Substitutions in a nanobody directed at a Brevibacterium metalloprotease

The site on this Brevibacterium metalloprotease posed a problem of mixed chemistry. Its helices and loops placed acidic side chains and arginines beside nonpolar phenylalanine, proline and alanine, so a binder had to cover hydrophobic surface while accommodating charges of both signs. All structures and binding effects described here were computed, and are plausible estimates rather than measurements.

Target sequence: MTERPAEGFGRLLVERSGGIGGMLLVWEVDIDASTRRDDLGPRIAELPWSDSRQSDDGPQTTGADRFAYLIESRFGRVRFGESQMPSEWKQLVDDVREVVEPQRRQPG

Starting nanobody: QLQLVESGGGLVQAGGSLRLSCTASGSKYPMGWFRQGPGKEREFVAYINSKGDFTYYADSVKGRFTISRDNAKNTLYLQMNSLKSEDTAVYYCAAFDLGIRRYTVWGKGTRVTVSS

Predicted starting complex, target first:
């Protein structure tokens, strides 16, 4: 008999770039341990994730975008400029910000 | 309008097995099974996404219960093995509404009684 690693919805990572000095803000949530598991889990499991990573040549930003987002989970990863983020993804990011405090990190 | 109808509940001895079904009248949704035991609040049992390729279980049922679906038949299943008296409850299937961000459609439930 062996202990199983978490099979659940897993962890959700949201990274915002474009801050002063190149600072990254990172929100990381263990969905299965979160008070929001019952609404965040099903939403994350239905979102249109990409099976392949987006290019590393930077976020899809324009001159109007101040921030870019990377969102990653067990289901995949996506990148959006702030102005290009679809509403369901924006709502997810807003909900994650309510659940955890971000960490500052160096790019890379 | 989506309607959900559970079936397959009954009386079973501890250590036994039972398979619940839930028929849906409409489109594919993320689905869950919930249960409410005597004098208890309703609790989560298992989740399956709309495609049926991802599942999630409450710790109390992991390894004993299996959620599955047949989308061609619009039917959700819960296979319950190694049943315990603590599994005695009314079992509900429910559909998750992504727009409202919660389970909004519920069946009327099917009763499972596990005797010792």

Residues were numbered sequentially along each chain, without an antibody numbering scheme. In the starting model, binder F54 and Y56, in the CDR2 region, lay against target G8 and F9. Binder Y47 spanned target F9 and P42, and binder P30 and S50 met target E46. The binder's CDR3 residues F96, L98 and R101 gathered around target R43. This design was the first running best.

Trial 1. As a result of Y56→K and R101→Q, predicted affinity fell. Binder Y56 had rested on target G8, F9 and R37 and hydrogen-bonded to R37, while binder R101 had formed a salt bridge with target D95. The variant could not be placed reliably, and either substitution could have been responsible.

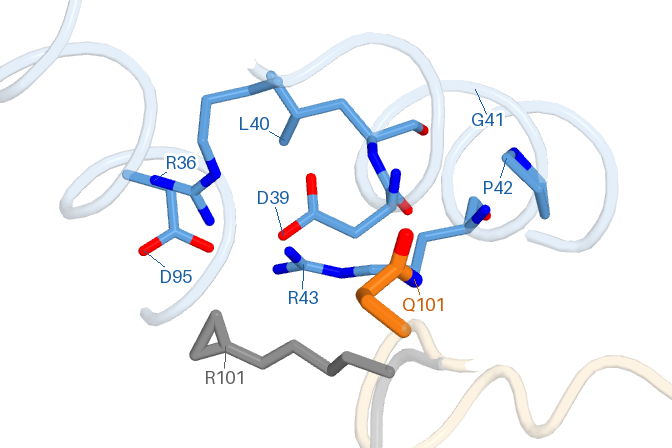
Binder R101→Q laid onto the earlier pose, with the old side chain gray, the new one orange and target residues, including R36, R43 and D95, blue. Each close-up shows one of several predicted models, with close polar atoms joined by dashes; the text goes by what most predictions agree on, which may be fewer bonds.

Trial 2. The predicted effect of L98→Y was much weaker binding. The leucine had fitted against target R43 and E46. No dependable pose emerged for the tyrosine, whose larger side chain may have been too bulky for this helical surface.

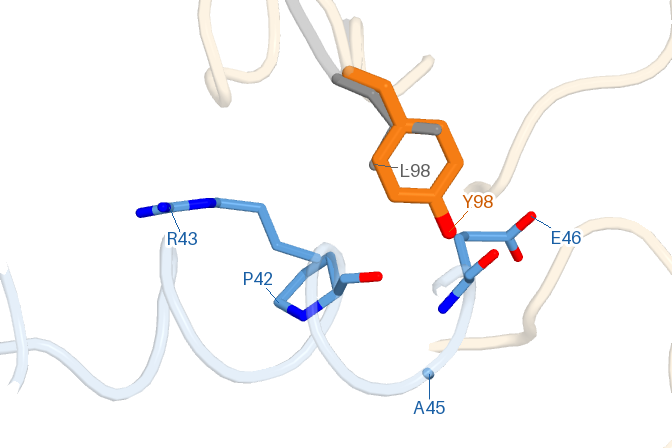
Binder L98→Y laid onto the earlier pose, with target P42, R43, A45 and E46.

Trial 3. For Y103→L in CDR3, the prediction was that binding went down. The tyrosine had only grazed target P42, and the variant's placement was uncertain. So marginal a contact did not readily explain the loss.

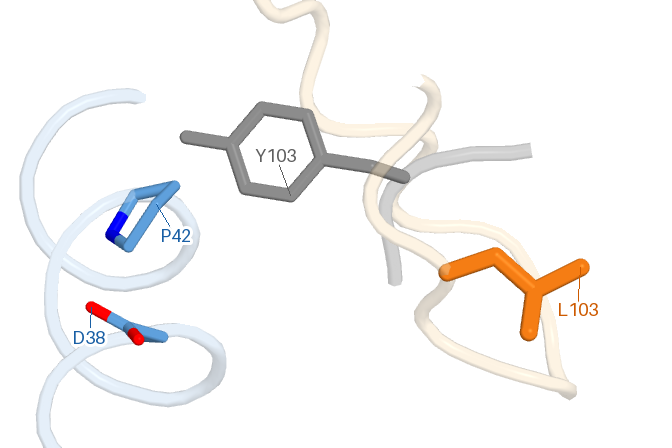
Binder Y103→L with target D38 and P42.

Trial 4. With R101→Y, computed affinity decreased. The arginine had lain against target R43, close to that residue's positive charge and that of target R36, but had also paired with target D95. The variant had no reliable pose. Removing the charge may have cost more than it saved in repulsion.

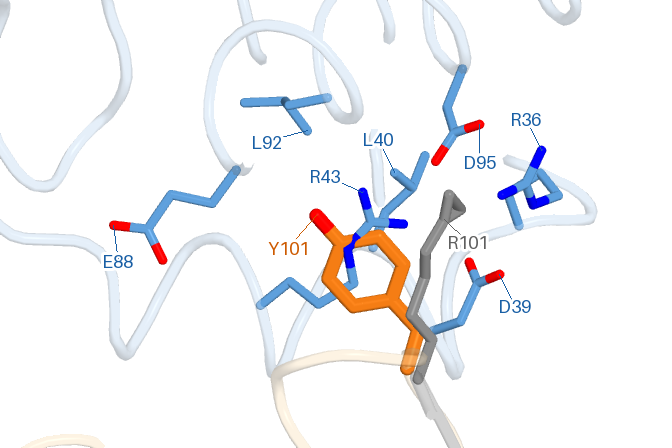
Binder R101→Y laid onto the earlier pose, with target R36, R43 and D95.

Trial 5. The expected effect of K28→G in CDR1 and T104→S in CDR3 was much stronger binding. Neither position touched the target steadily before or after, so contacts did not explain the gain, and neither substitution could be credited alone. Both were carried forward in the new running best.

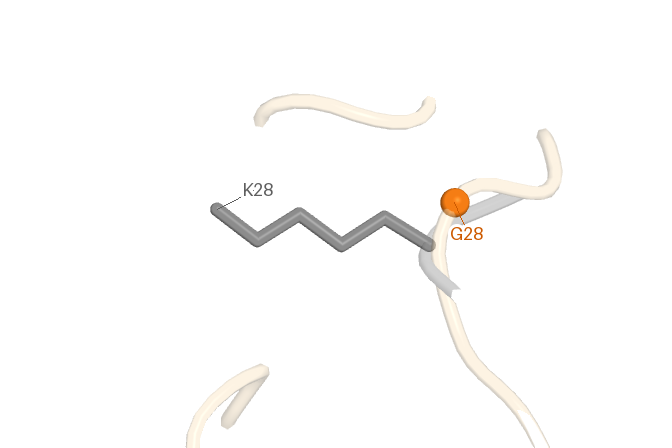
Binder K28→G, with no target residue near enough to draw.

Trial 6. For Y56→F with R101→Y, modelled binding was sharply down. Binder F56 still met target G8 and F9 but lost contact with target D32 and R37, including the hydrogen bond to R37. Binder Y101 stayed against target R43, while binder L98 lost its contact there. The missing hydroxyl at position 56 plausibly contributed, although R101→Y had already been unfavorable alone.

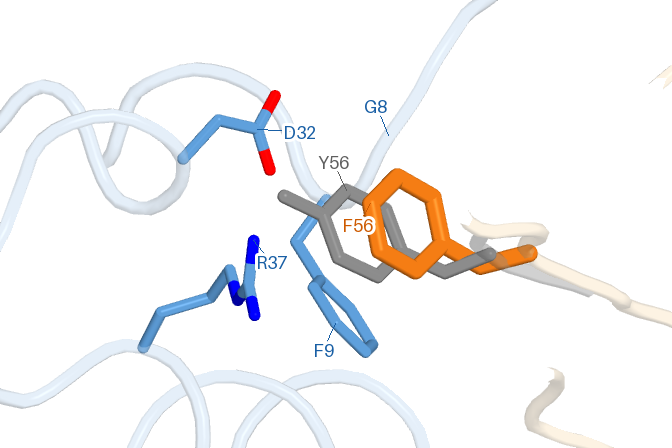
Binder Y56→F with target G8, F9, D32 and R37.

Trial 7. As a result of Y56→G and F96→Y, much predicted affinity was lost. Glycine removed the ring that had covered target G8, F9, D32 and R37, and tyrosine added a hydroxyl to the ring lying on target D39, P42 and R43. The resulting pose was uncertain, and the two effects could not be separated.

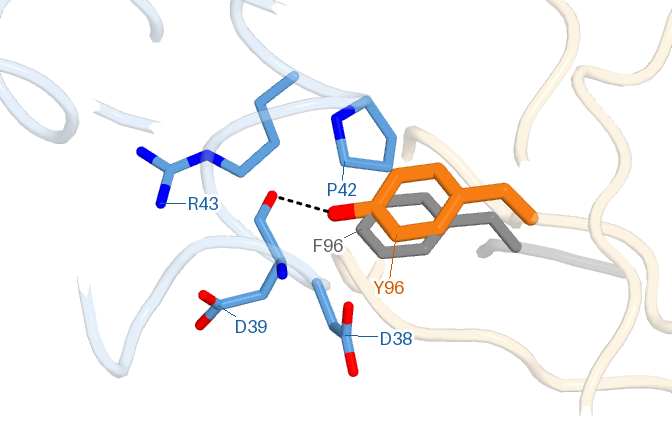
Binder F96→Y with target D38, D39, P42 and R43.

Trial 8. The computed effect of F54→Y and I100→K was far weaker binding. Binder F54 had nestled among the target loop residues G8, F9, R74 and F75, whereas binder I100 had made no lasting contact. This cast suspicion on position 54, though the paired variant, which lacked a trustworthy pose, could not settle the matter.

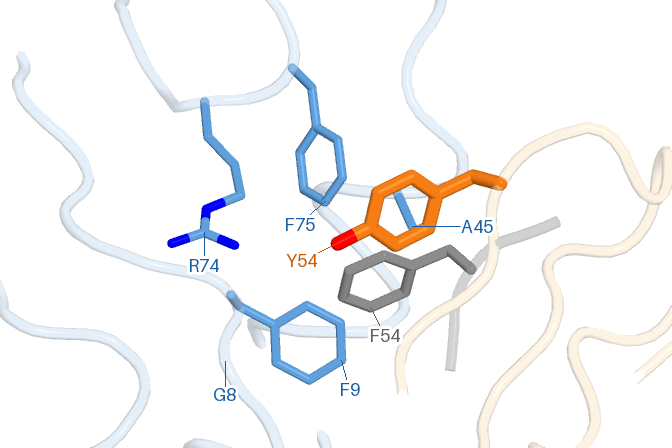
Binder F54→Y with target G8, F9, R74 and F75.

Trial 9. For F54→Y alone, the prediction was that binding dropped steeply, again without a reliable pose. An added hydroxyl was therefore sufficient for a large loss. The niche beside target F9 and F75 may have lacked either room or a hydrogen-bond partner for it.

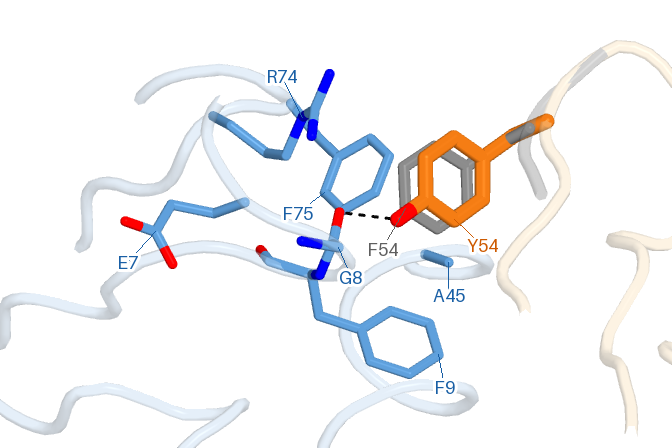
Binder F54→Y with target E7, G8, F9, R74 and F75.

Trial 10. With G28→T and F54→Y, computed affinity fell greatly, and the binder could not be positioned with confidence. Binder G28 had made no steady contact. Threonine there did not rescue the change to the ring facing target F9 and F75, and its own effect remained unknown.

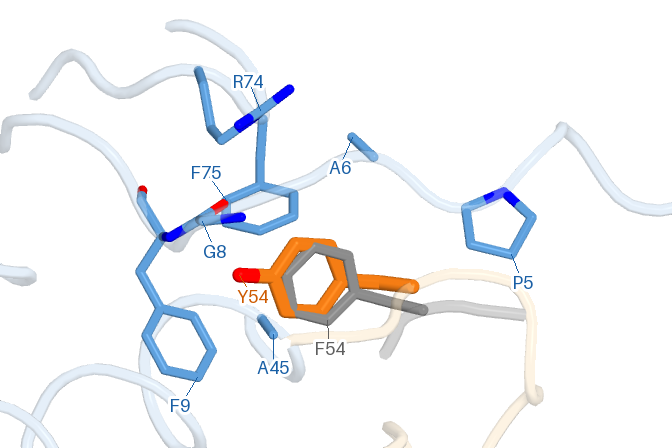
Binder F54→Y with target P5, A6, G8, F9, R74 and F75.

Trial 11. The predicted effect of F54→R was much weaker binding. A flexible cation replaced the ring that had lain against target G8, F9, R74 and F75. No firm pose was obtained, but a positive charge was presumably ill suited to aromatic surface flanked by target R74.

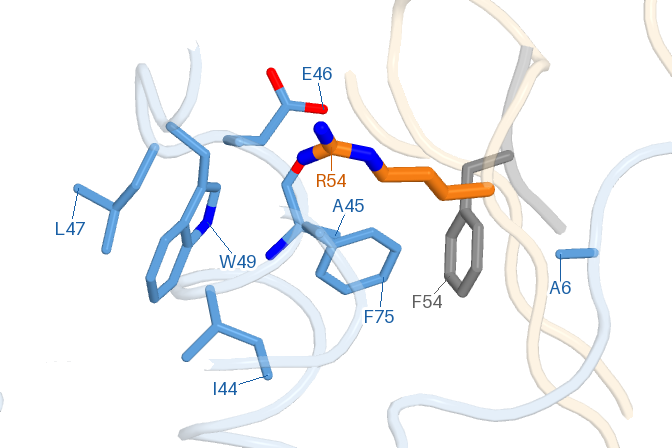
Binder F54→R with target A45, E46, W49 and F75.

Trial 12. For G28→E, predicted binding was essentially flat, and the running best kept glycine. Neither residue made steady contact with the target. The tolerance of glutamate suggested that this position did not depend on glycine's small size or flexibility.

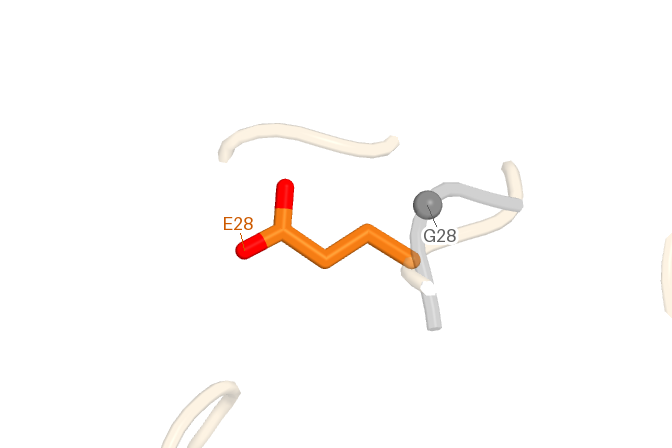
Binder G28→E, with no target residue near enough to draw.

Trial 13. As a result of P30→Y and F96→R, modelled affinity dropped markedly. The proline had leaned on target E46, and the phenylalanine on target D39, P42 and R43. Added bulk at position 30 or a new positive charge near target R43 could have disturbed the fit, but the pose was too uncertain to tell.

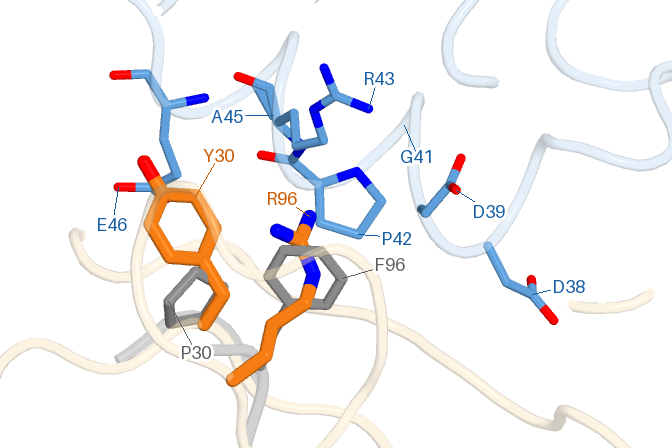
Binder F96→R and P30→Y laid onto the earlier pose, with target D39, P42, R43 and E46.

Trial 14. The expected effect of F96→H was that binding became neither clearly stronger nor weaker. Histidine kept contact with target P42, gave up target D39 and R43, and hydrogen-bonded to the backbone of target D38. Binder L98 gained target P42, binder R101 met target D39 and neared the like charge of target R36, and binder Y47 lost target A45. These changes apparently balanced, and F96 was retained.

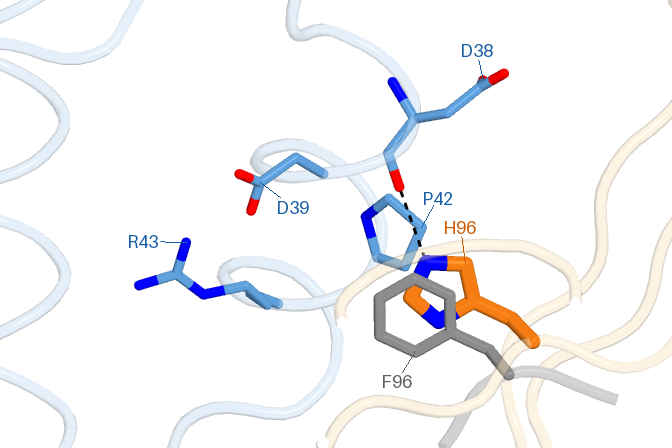
Binder F96→H with target D38, D39, P42 and R43.

Trial 15. For I100→K in CDR3, predicted binding was up, and the substitution joined the running best. Neither side chain touched the target consistently, so contacts offered no explanation. The result showed that a favorable substitution could be masked by its partner, as this one probably had been in trial 8.

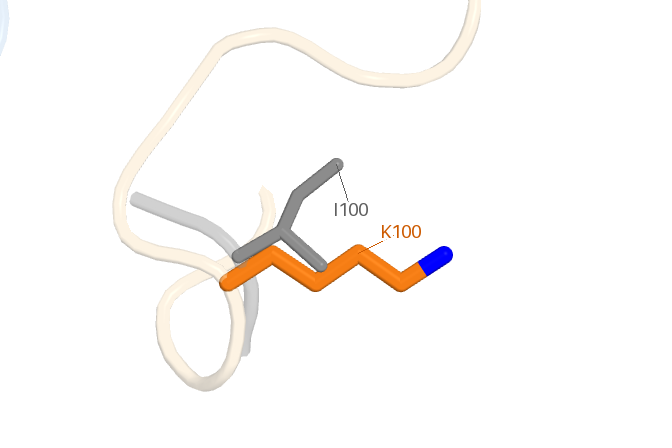
Binder I100→K, with no target residue near enough to draw.

Trial 16. As a result of Y47→F, computed affinity was gained, and this variant became the running best. Both rings lay against target F9, P42 and A45. Because these partners were all nonpolar, removing the hydroxyl plausibly improved the chemical match while preserving the packing.

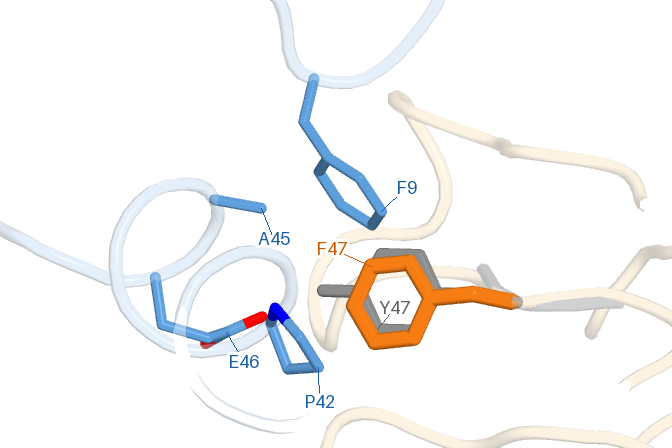
Binder Y47→F with target F9, P42, A45 and E46.

Trial 17. The modelled effect of F54→S was far weaker binding. Phenylalanine had spanned target G8, F9, A45, R74 and F75, whereas serine reached only F75. Taken with the tyrosine and arginine variants, this suggested that the position needed both the size and the nonpolar character of phenylalanine.

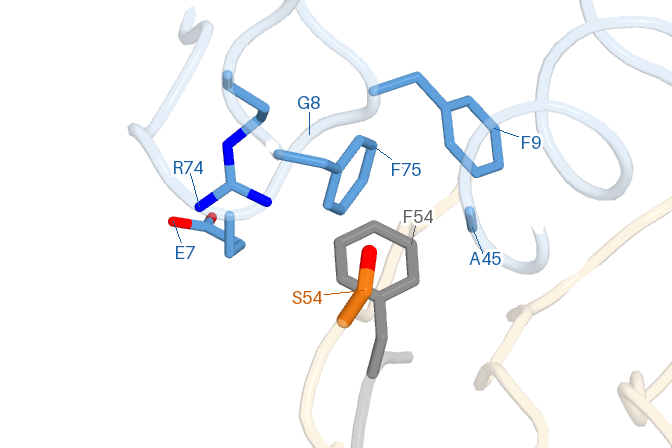
Binder F54→S with target G8, F9, A45, R74 and F75.

Trial 18. For Y103→F, modelled binding was down. Tyrosine had brushed target D38 and P42, while phenylalanine settled more fully on P42 alone, so closer packing did not bring a better result. Since leucine had also fared worse, the hydroxyl may have served a role near target D38 or within the binder's own loop.

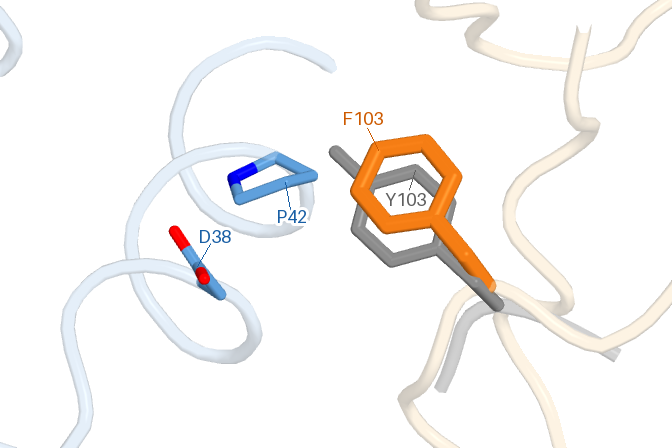
Binder Y103→F with target D38 and P42.

Trial 19. With L98→F and Y103→R, much predicted affinity was lost, and no dependable pose remained. The leucine had rested on target R43 and E46, and the tyrosine had skimmed target D38 and P42. The result agreed with earlier losses from enlarging binder L98 or replacing binder Y103, but isolated neither.

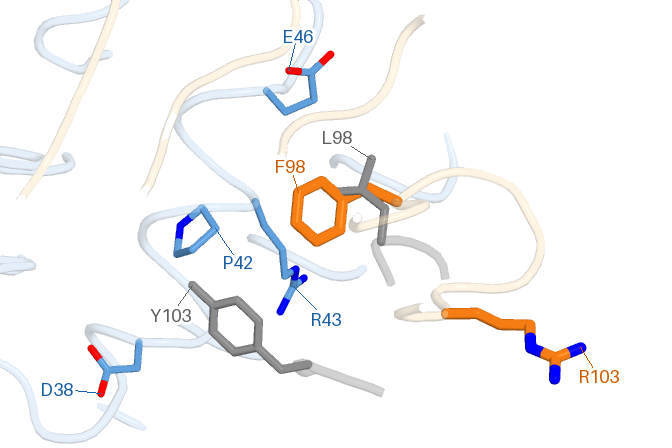
Binder L98→F and Y103→R with target D38, P42, R43 and E46.

The best design overall came from trial 16 and carried K28→G, Y47→F, I100→K and T104→S. It was predicted to bind far better than the starting nanobody, and its interface was modelled with confidence.

Final nanobody: QLQLVESGGGLVQAGGSLRLSCTASGSGYPMGWFRQGPGKEREFVAFINSKGDFTYYADSVKGRFTISRDNAKNTLYLQMNSLKSEDTAVYYCAAFDLGKRRYSVWGKGTRVTVSS

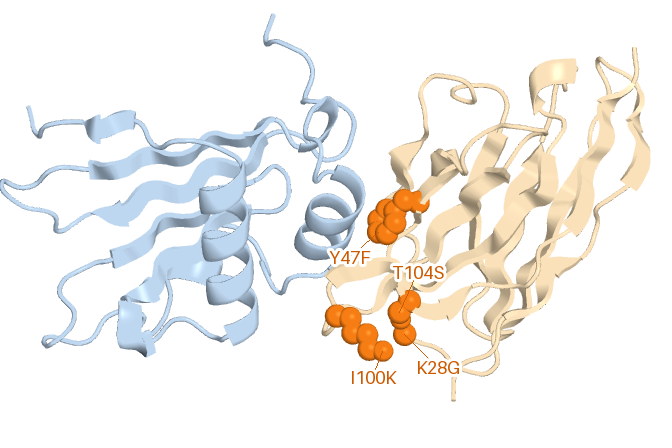
The final complex, with the target pale blue, the binder pale orange and side chains that differ from the start as orange spheres.

Overall, the predictions favored a cluster of binder aromatic rings around target F9: phenylalanine at position 54 reaching target F75, phenylalanine at 47 over target P42 and A45, and tyrosine at 56 extending toward target D32 and R37. Along the target helix, they favored phenylalanine or histidine at binder position 96, leucine at 98, tyrosine at 103, and arginine at 101, which paired with target D95 despite the arginines nearby. The final model also held target E46 through packing by binder P30 and hydrogen bonds from binder S50, and target E7 through a salt bridge with binder K62, although none of these was tested alone. Away from direct contact, lysine at 100 and the combination of G28 and S104 were preferred in the binder.

The predictions argued against polar or charged replacements at position 54, aromatic bulk at 98, and giving up the arginine at 101 or the tyrosine at 103. Replacing Y56 also looked unfavorable, though it was only tried alongside other substitutions. Aromatic hydroxyls had to be judged by their surroundings: they were disfavored at 47 and 54, against largely nonpolar surface, but favored at 103 and possibly 56, beside the target's charged residues.